A binder for this site has to handle two kinds of chemistry at once. Hydrophobic side chains on the target's strands lie beside polar and charged groups, so covering the former risks shutting the latter away from water without a partner. The target is a VapC family toxin from a type II toxin-antitoxin system of a Candidatus Woesearchaeota archaeon, and the binder is an antibody Fv.

Target sequence: MVMIYIVDTHAWIEYFQAGKKAPLLKKLFDSQADKFVTMECSLAELRGYALRNNADFNSLYNIVISNSLIFPVLRDQWINAAKIKHDIRKIKPKFGLMDAILVAKQRELKCKIISGDYDFKNLKDILYLGD

Starting binder: VH: EVQLVESGGGLVQPGGSLRLSCAASGYTITTYKMHWVRQAPGKGLEWVGYNLLLKGSTNYNEKFKGRFTISSDKSKNTAYLQMNSLRAEDTAVYYCSRQSDDVDLAYWGQGTLVTVSS VL: DIQMTQSPSSLSASVGDRVTITCRASQAITVFLAWYQQKPGKAPKLLIYSASYLATGVPSRFSGSGSGTDFTLTISSLQPEDFATYYCQESLSKSYTFGQGTKVEIK

Predicted starting complex, target first:
Amino acid sequence: MVMIYIVDTHAWIEYFQAGKKAPLLKKLFDSQADKFVTMECSLAELRGYALRNNADFNSLYNIVISNSLIFPVLRDQWINAAKIKHDIRKIKPKFGLMDAILVAKQRELKCKIISGDYDFKNLKDILYLGD
Amino acid sequence: EVQLVESGGGLVQPGGSLRLSCAASGYTITTYKMHWVRQAPGKGLEWVGYNLLLKGSTNYNEKFKGRFTISSDKSKNTAYLQMNSLRAEDTAVYYCSRQSDDVDLAYWGQGTLVTVSS
Amino acid sequence: DIQMTQSPSSLSASVGDRVTITCRASQAITVFLAWYQQKPGKAPKLLIYSASYLATGVPSRFSGSGSGTDFTLTISSLQPEDFATYYCQESLSKSYTFGQGTKVEIK
């Protein structure tokens, strides 16, 4: 059975920096058995990361598109994400709108999110990369 | 502008071999999958396989595994389909098709005709 | 392998008609489904990706819907240039399977 994963910004950064969990991510990406999705809003976050750290965004972008497909974020998805953010903030008070967009798409695709972000810890259907 | 141009098609006898080329322009072929798709005369589309240079990965439709080899040459910005042990049923127009950021078979070449006949 | 079955195999319609083509996958593919248009002697052209997203430059009269196993391509007002064969194609599995095609003829 093909598994579908949404890869968040923190997971991409972990992979790009060859962090502690990068070998796990490499194994997943290289298996060719599963599908990986990156939401377009994560590209904006990755550009922000690259600017703050003087990293080469083109290299980051090439890593993302060689391992995943980019999904756009539609107006209705932005609006729905506001509701999701509101609801999750009842238990994760710093949960962001960009994270809520990933959850909106996760529910549509009935898939998992790969993340090392603490705000995803203990949420449903998360492949959590943190310690 | 992305352009894909197939070449190398022609008439070949059963049991023969042929190498098709897909010359790419408007981008560098390293980061996007390059697929091959064929269409027998009057028939539908059939996926053959792809190569992704950046990851060194190649995947084939199981039907063709062992007879067809997909490769790419970064220095020539060209993808290749090597076809061996050709049969009459391999007669088709062969297309290359490039992945976009969003979808696997986004950009298509014009195709090249392979005729396998004695 | 995933099998893709299109319906109908062919149809005739008049300019201005609403045309609906269906595609059924033998296994759930969520939204990993694309639609292609192919005119005689030409390469396929991408119309719809991820089941419902319109490709760049494709007229808004084309739309796609569905998720799971059942998918629909709709042409809201058929134009003379829409004479073509239409293919669905799944991209979830490593088979990248096309449907058998639907030929649309203009009366």

All structures and outcomes here are computed, not measured. Numbering is sequential along each chain. Binder residues are marked VH or VL, and unmarked residues belong to the target. Each mutant is compared with the parent, the best design so far.

We begin with VH D101Y + VL S93Y + VL Y96R. VH Asp101, in CDR-H3, hydrogen-bonds to Tyr61, packs against it and Ile70, and pairs backbone to backbone with Ile70. VL Ser93 and VL Tyr96 graze Val2 and Lys35, respectively. In the model, this mutant appears to bind much less tightly. The new tyrosines touch Ile70 and Val2, but both hydrogen bonds at VH 101 disappear, as does a salt bridge from VH Asp104 to Lys35. These losses may outweigh the new packing, and VL Arg96 finds no steady partner.

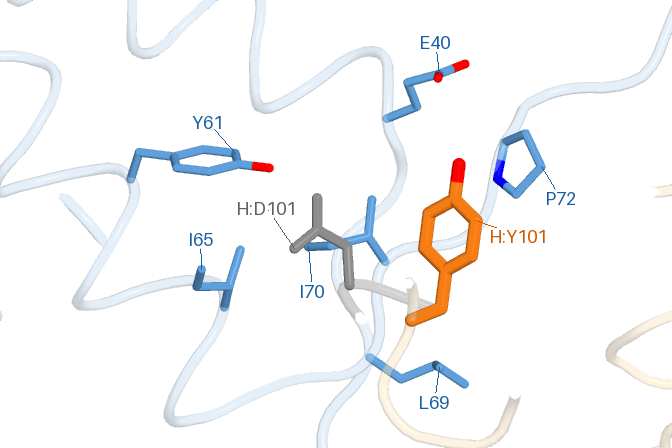
VH D101Y near Tyr61, Ile65 and Ile70, with the old side chain gray, the new one orange and target residues blue. These views use one predicted model apiece and draw its polar contacts as dashes; the description keeps to bonds found in a majority of the models.

VL L92E changes a CDR-L3 leucine that rests on Val2, Ile4 and Lys35. Predicted affinity decreases sharply. Glutamate hardly reaches any of the three and forms no salt bridge with the lysine. This patch probably needs nonpolar cover, which a strongly hydrated carboxylate cannot give.

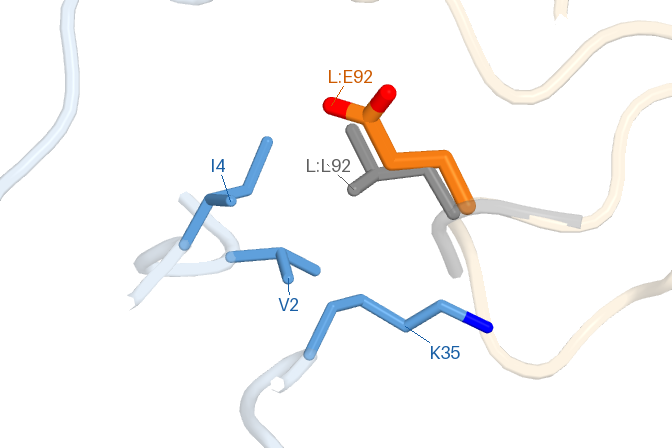
VL L92E beside Val2, Ile4 and Lys35.

In VH L54F + VH D101G, the leucine lies at the fringe of Asn62 and Ser66, and the aspartate holds Tyr61 and Ile70. Modelled binding worsens. VH Phe54 gains packing on Ile63 and Ser66, while glycine keeps only the backbone bond to Ile70. Losing the Tyr61 bond and, again, the Lys35 salt bridge may explain the decline.

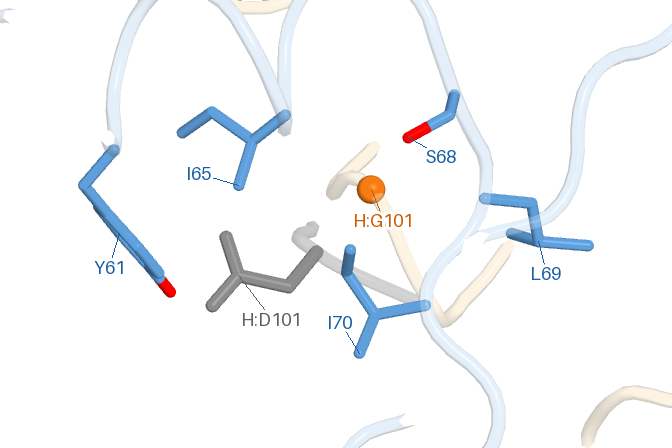
VH D101G near Tyr61, Ile65 and Ile70.

VH T58W enlarges a CDR-H2 residue that only brushes Gln32. Predicted binding is preserved, and the parent stays. The tryptophan's backbone and VH Tyr50 now hydrogen-bond to Gln32, but the ring finds nothing to pack against. Exposed hydrogen bonds may do little more than replace those made with water.

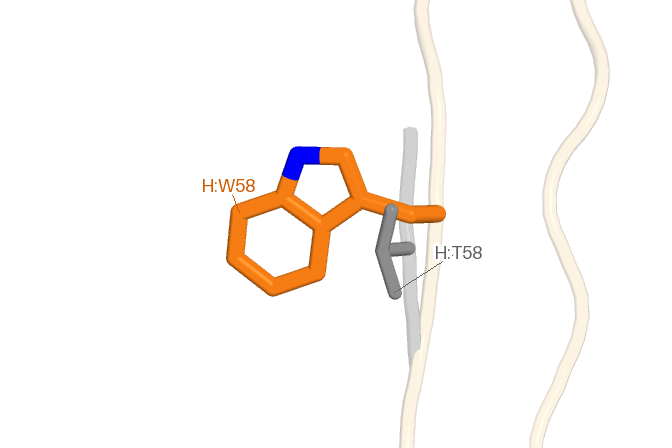
VH T58W, with no target residue close enough to draw.

VH S100N + VH D101T alters a serine that skims Leu69, along with the aspartate bonded to Tyr61. The change decreases computed affinity. VH Asn100 has no stable contact. VH Thr101 packs on Ile65 and Ile70 and retains the backbone bond, but the Tyr61 bond and Lys35 salt bridge are gone. Nonpolar contact seems an incomplete replacement.

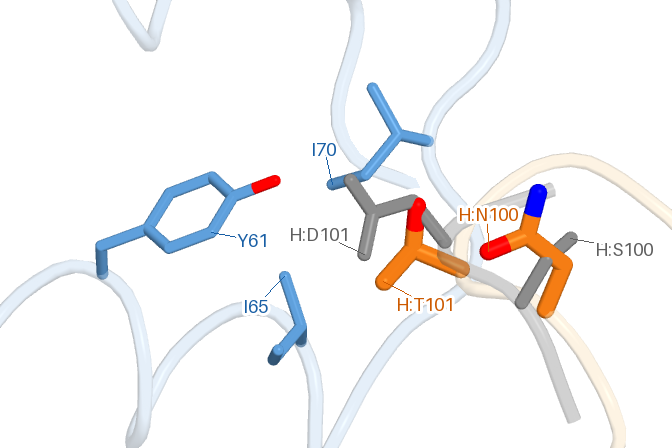
VH S100N + VH D101T, with Tyr61, Ile65 and Ile70.

VH Y32A removes a CDR-H1 ring that lies against Ile65. Predicted affinity goes down steeply. The model cannot place the binder with confidence, so there are no new contacts to interpret. The ring may help seat the antibody on the helix, support its own loop, or both.

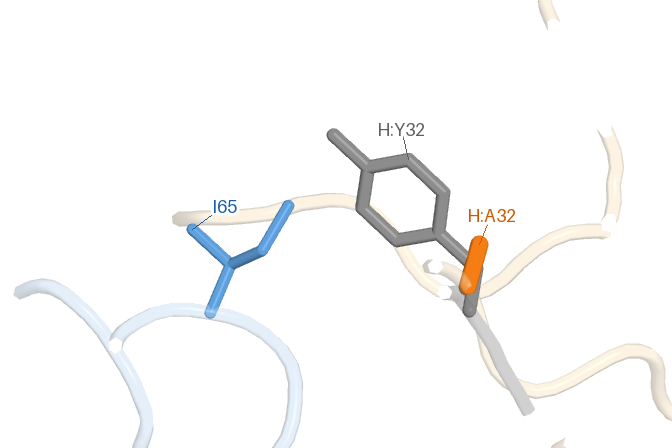
VH Y32A beside Ile65.

Next is VH T31A + VH S57Q, where the threonine packs on Asn62 and the serine scarcely meets Gln32. This mutant appears to bind more tightly in the model and becomes the parent. VH Ala31 touches both Asn62 and Ile65, VH Gln57 packs on Gln32, and VH Tyr50 hydrogen-bonds to Gln32. A smaller residue may let the helix approach while a longer one spans a gap, though their contributions cannot be separated.

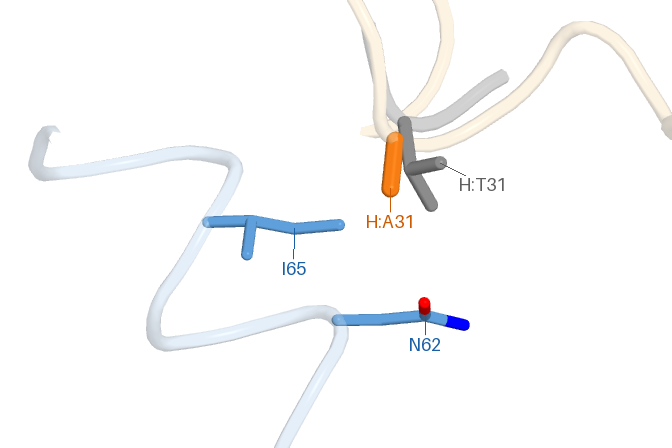
VH T31A beside Asn62 and Ile65.

Consider VL Y53W + VL L92Q. The CDR-L2 tyrosine covers Pro72 and Leu74 and hydrogen-bonds to Gln77 and Lys105, while the leucine covers Val2, Ile4 and Lys35. Expected affinity falls markedly. Tryptophan keeps only Pro72, and glutamine only Val2. The likely cost is lost hydrophobic packing at both sites, echoing the earlier glutamate at VL 92.

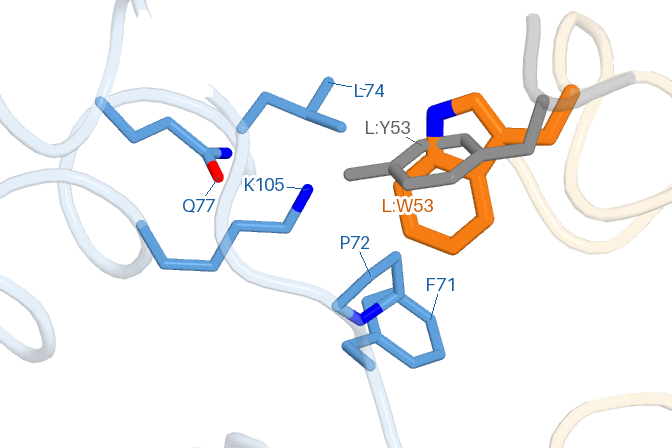
VL Y53W near Pro72, Leu74, Gln77 and Lys105.

VH D102T replaces a CDR-H3 aspartate that makes only glancing contact with Leu69 and Ile70. Predicted binding improves, and the substitution is carried forward. Threonine packs on Ile70. It plausibly helps by offering a methyl group and removing a charge from a hydrophobic neighborhood.

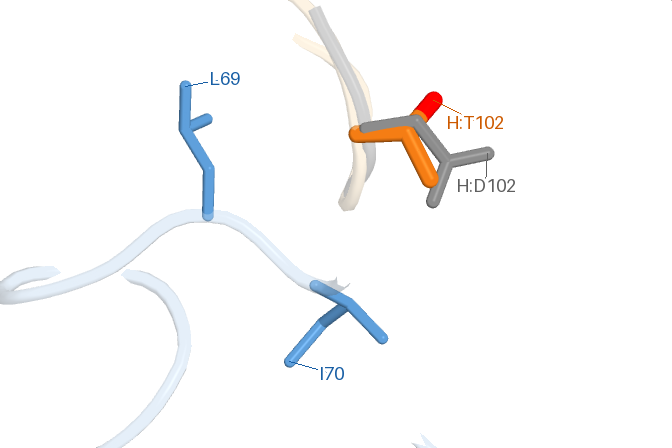
VH D102T beside Leu69 and Ile70.

VL L92F acts on a leucine that, in this parent, contacts Val2 and Lys35. Modelled binding is essentially preserved, and the parent is unchanged. Phenylalanine also reaches Ile4, but either hydrophobic side chain seems sufficient here.

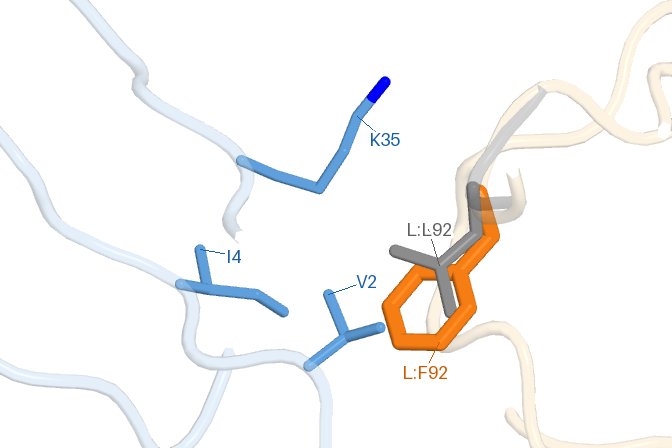
VL L92F beside Val2, Ile4 and Lys35.

In VH L54K + VH V103T + VL Y53G, the leucine packs on Asn62 and the valine grazes Leu69. The tyrosine spans Phe71, Pro72 and Leu74 and bonds to Lys105. Together the substitutions greatly decrease predicted affinity. VH Lys54 meets Ile63 and VH Thr103 meets Leu69, but glycine loses all steady contact, and VH Thr102 leaves Ile70. Uncovering the Pro72 and Leu74 patch is a plausible cause, though it is not tested alone.

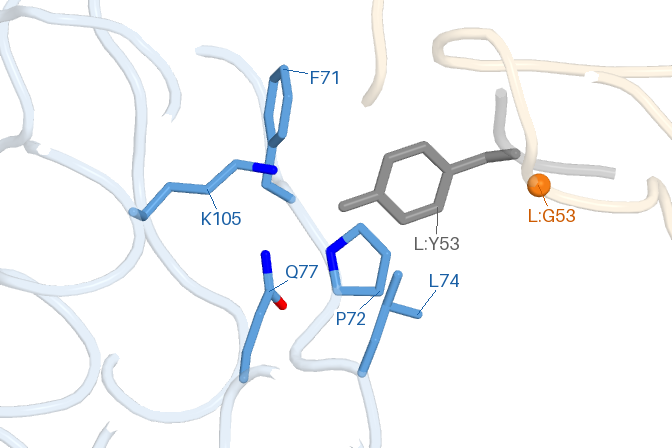
VL Y53G near Phe71, Pro72, Leu74 and Lys105.

VH A31V + VL L92F changes the alanine on Asn62 and Ile65 and the leucine on Val2 and Lys35. Computed affinity holds steady, so neither substitution is kept. Phenylalanine again adds Ile4, while valine loses Ile65, and VH Leu52 and VH Leu54 lose their helix contacts. Those losses seem to cost little, which cautions against crediting alanine alone for the earlier gain.

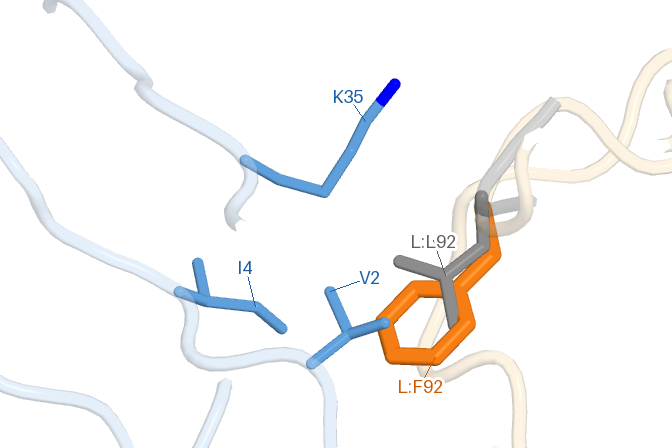
VL L92F, here paired with VH A31V, near Val2, Ile4 and Lys35.

Now take VH L52Y + VH L54F + VL F32L. The leucines touch Ser66 and Asn62, respectively, and the CDR-L1 phenylalanine lies across Ile4, Lys35, Leu69 and Phe71. The modelled binder appears to bind far less tightly. VH Tyr52 bonds to the Ser66 backbone and VH Phe54 packs on that serine, but VL Leu32 retains only Lys35, and CDR-H1 loses Asn62 and Ile65. Both the missing ring and added bulk in CDR-H2 could contribute.

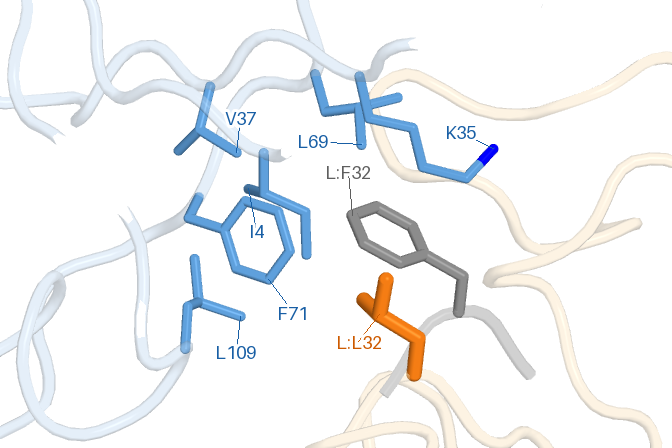
VL F32L among Ile4, Lys35, Leu69 and Phe71.

In VL T30S + VL Y53L + VL L92F, the threonine touches Ile4 and the leucine touches Val2 and Lys35. The tyrosine covers Phe71, Pro72 and Leu74 and bonds to Lys105. Predicted affinity increases, making this mutant the parent. Serine hardly contacts the target, VL Phe92 picks up Ile4, and VL Leu53 keeps Pro72 and Leu74 without the hydrogen bond. That bond therefore looks dispensable. Since VL L92F alone is neutral, the gain probably involves the other substitutions, but the contacts do not explain it.

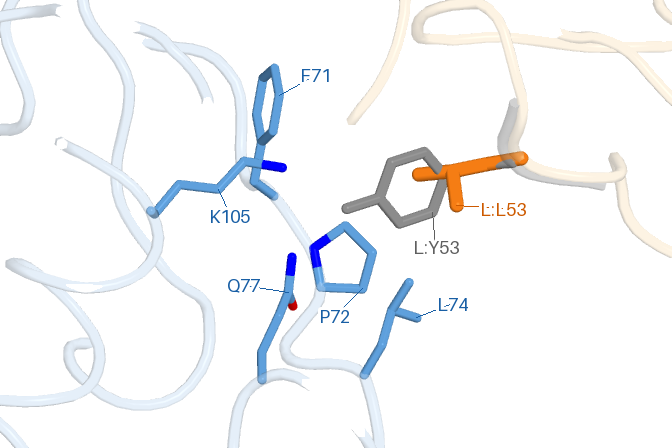
VL Y53L near Phe71, Pro72, Leu74 and Lys105.

VH L54H + VH D101F + VL F32M replaces the leucine on Asn62, the aspartate on Tyr61, Ile65 and Ile70, and the ring spanning Ile4, Lys35, Leu69 and Phe71. Expected binding worsens greatly. Histidine shifts to Ser66, VH Phe101 keeps only Ile70, and methionine keeps only Leu69. Losing the Tyr61 bond and the broad aromatic contact together probably accounts for much of this.

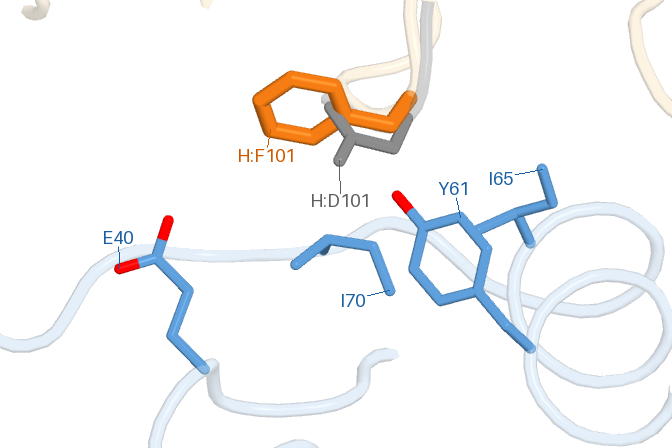
VH D101F near Tyr61, Ile65 and Ile70.

The best design carries VH T31A + VH S57Q + VH D102T + VL T30S + VL Y53L + VL L92F. It is predicted to bind far better than the starting antibody, with a confidently modelled interface.

Final binder: VH: EVQLVESGGGLVQPGGSLRLSCAASGYTITAYKMHWVRQAPGKGLEWVGYNLLLKGQTNYNEKFKGRFTISSDKSKNTAYLQMNSLRAEDTAVYYCSRQSDTVDLAYWGQGTLVTVSS VL: DIQMTQSPSSLSASVGDRVTITCRASQAISVFLAWYQQKPGKAPKLLIYSASLLATGVPSRFSGSGSGTDFTLTISSLQPEDFATYYCQESFSKSYTFGQGTKVEIK

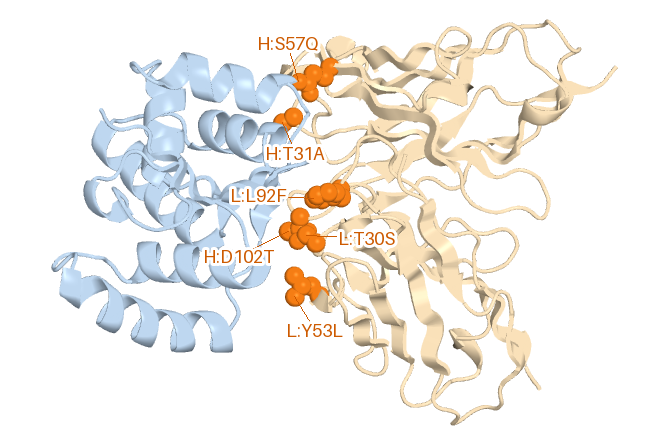
The final complex, with the target pale blue, the binder pale orange and side chains that differ from the start shown as orange spheres.

For this target, the predictions favor hydrophobic cover around a few specific polar contacts. The clearest evidence supports tyrosine at VH 32 against Ile65, leucine or phenylalanine at VL 92 over Val2 and Ile4, and threonine over aspartate at VH 102 beside Ile70. Combined substitutions also support aspartate at VH 101 for Tyr61, phenylalanine at VL 32 across the strands, and leucine or tyrosine at VL 53 on Pro72 and Leu74. A small VH 31 together with glutamine at VH 57, toward Gln32, is favored too. The predictions argue against polar or charged residues at VL 92, against stripping side chains from the hydrophobic patches, and against adding bulk at the expense of an established hydrogen bond.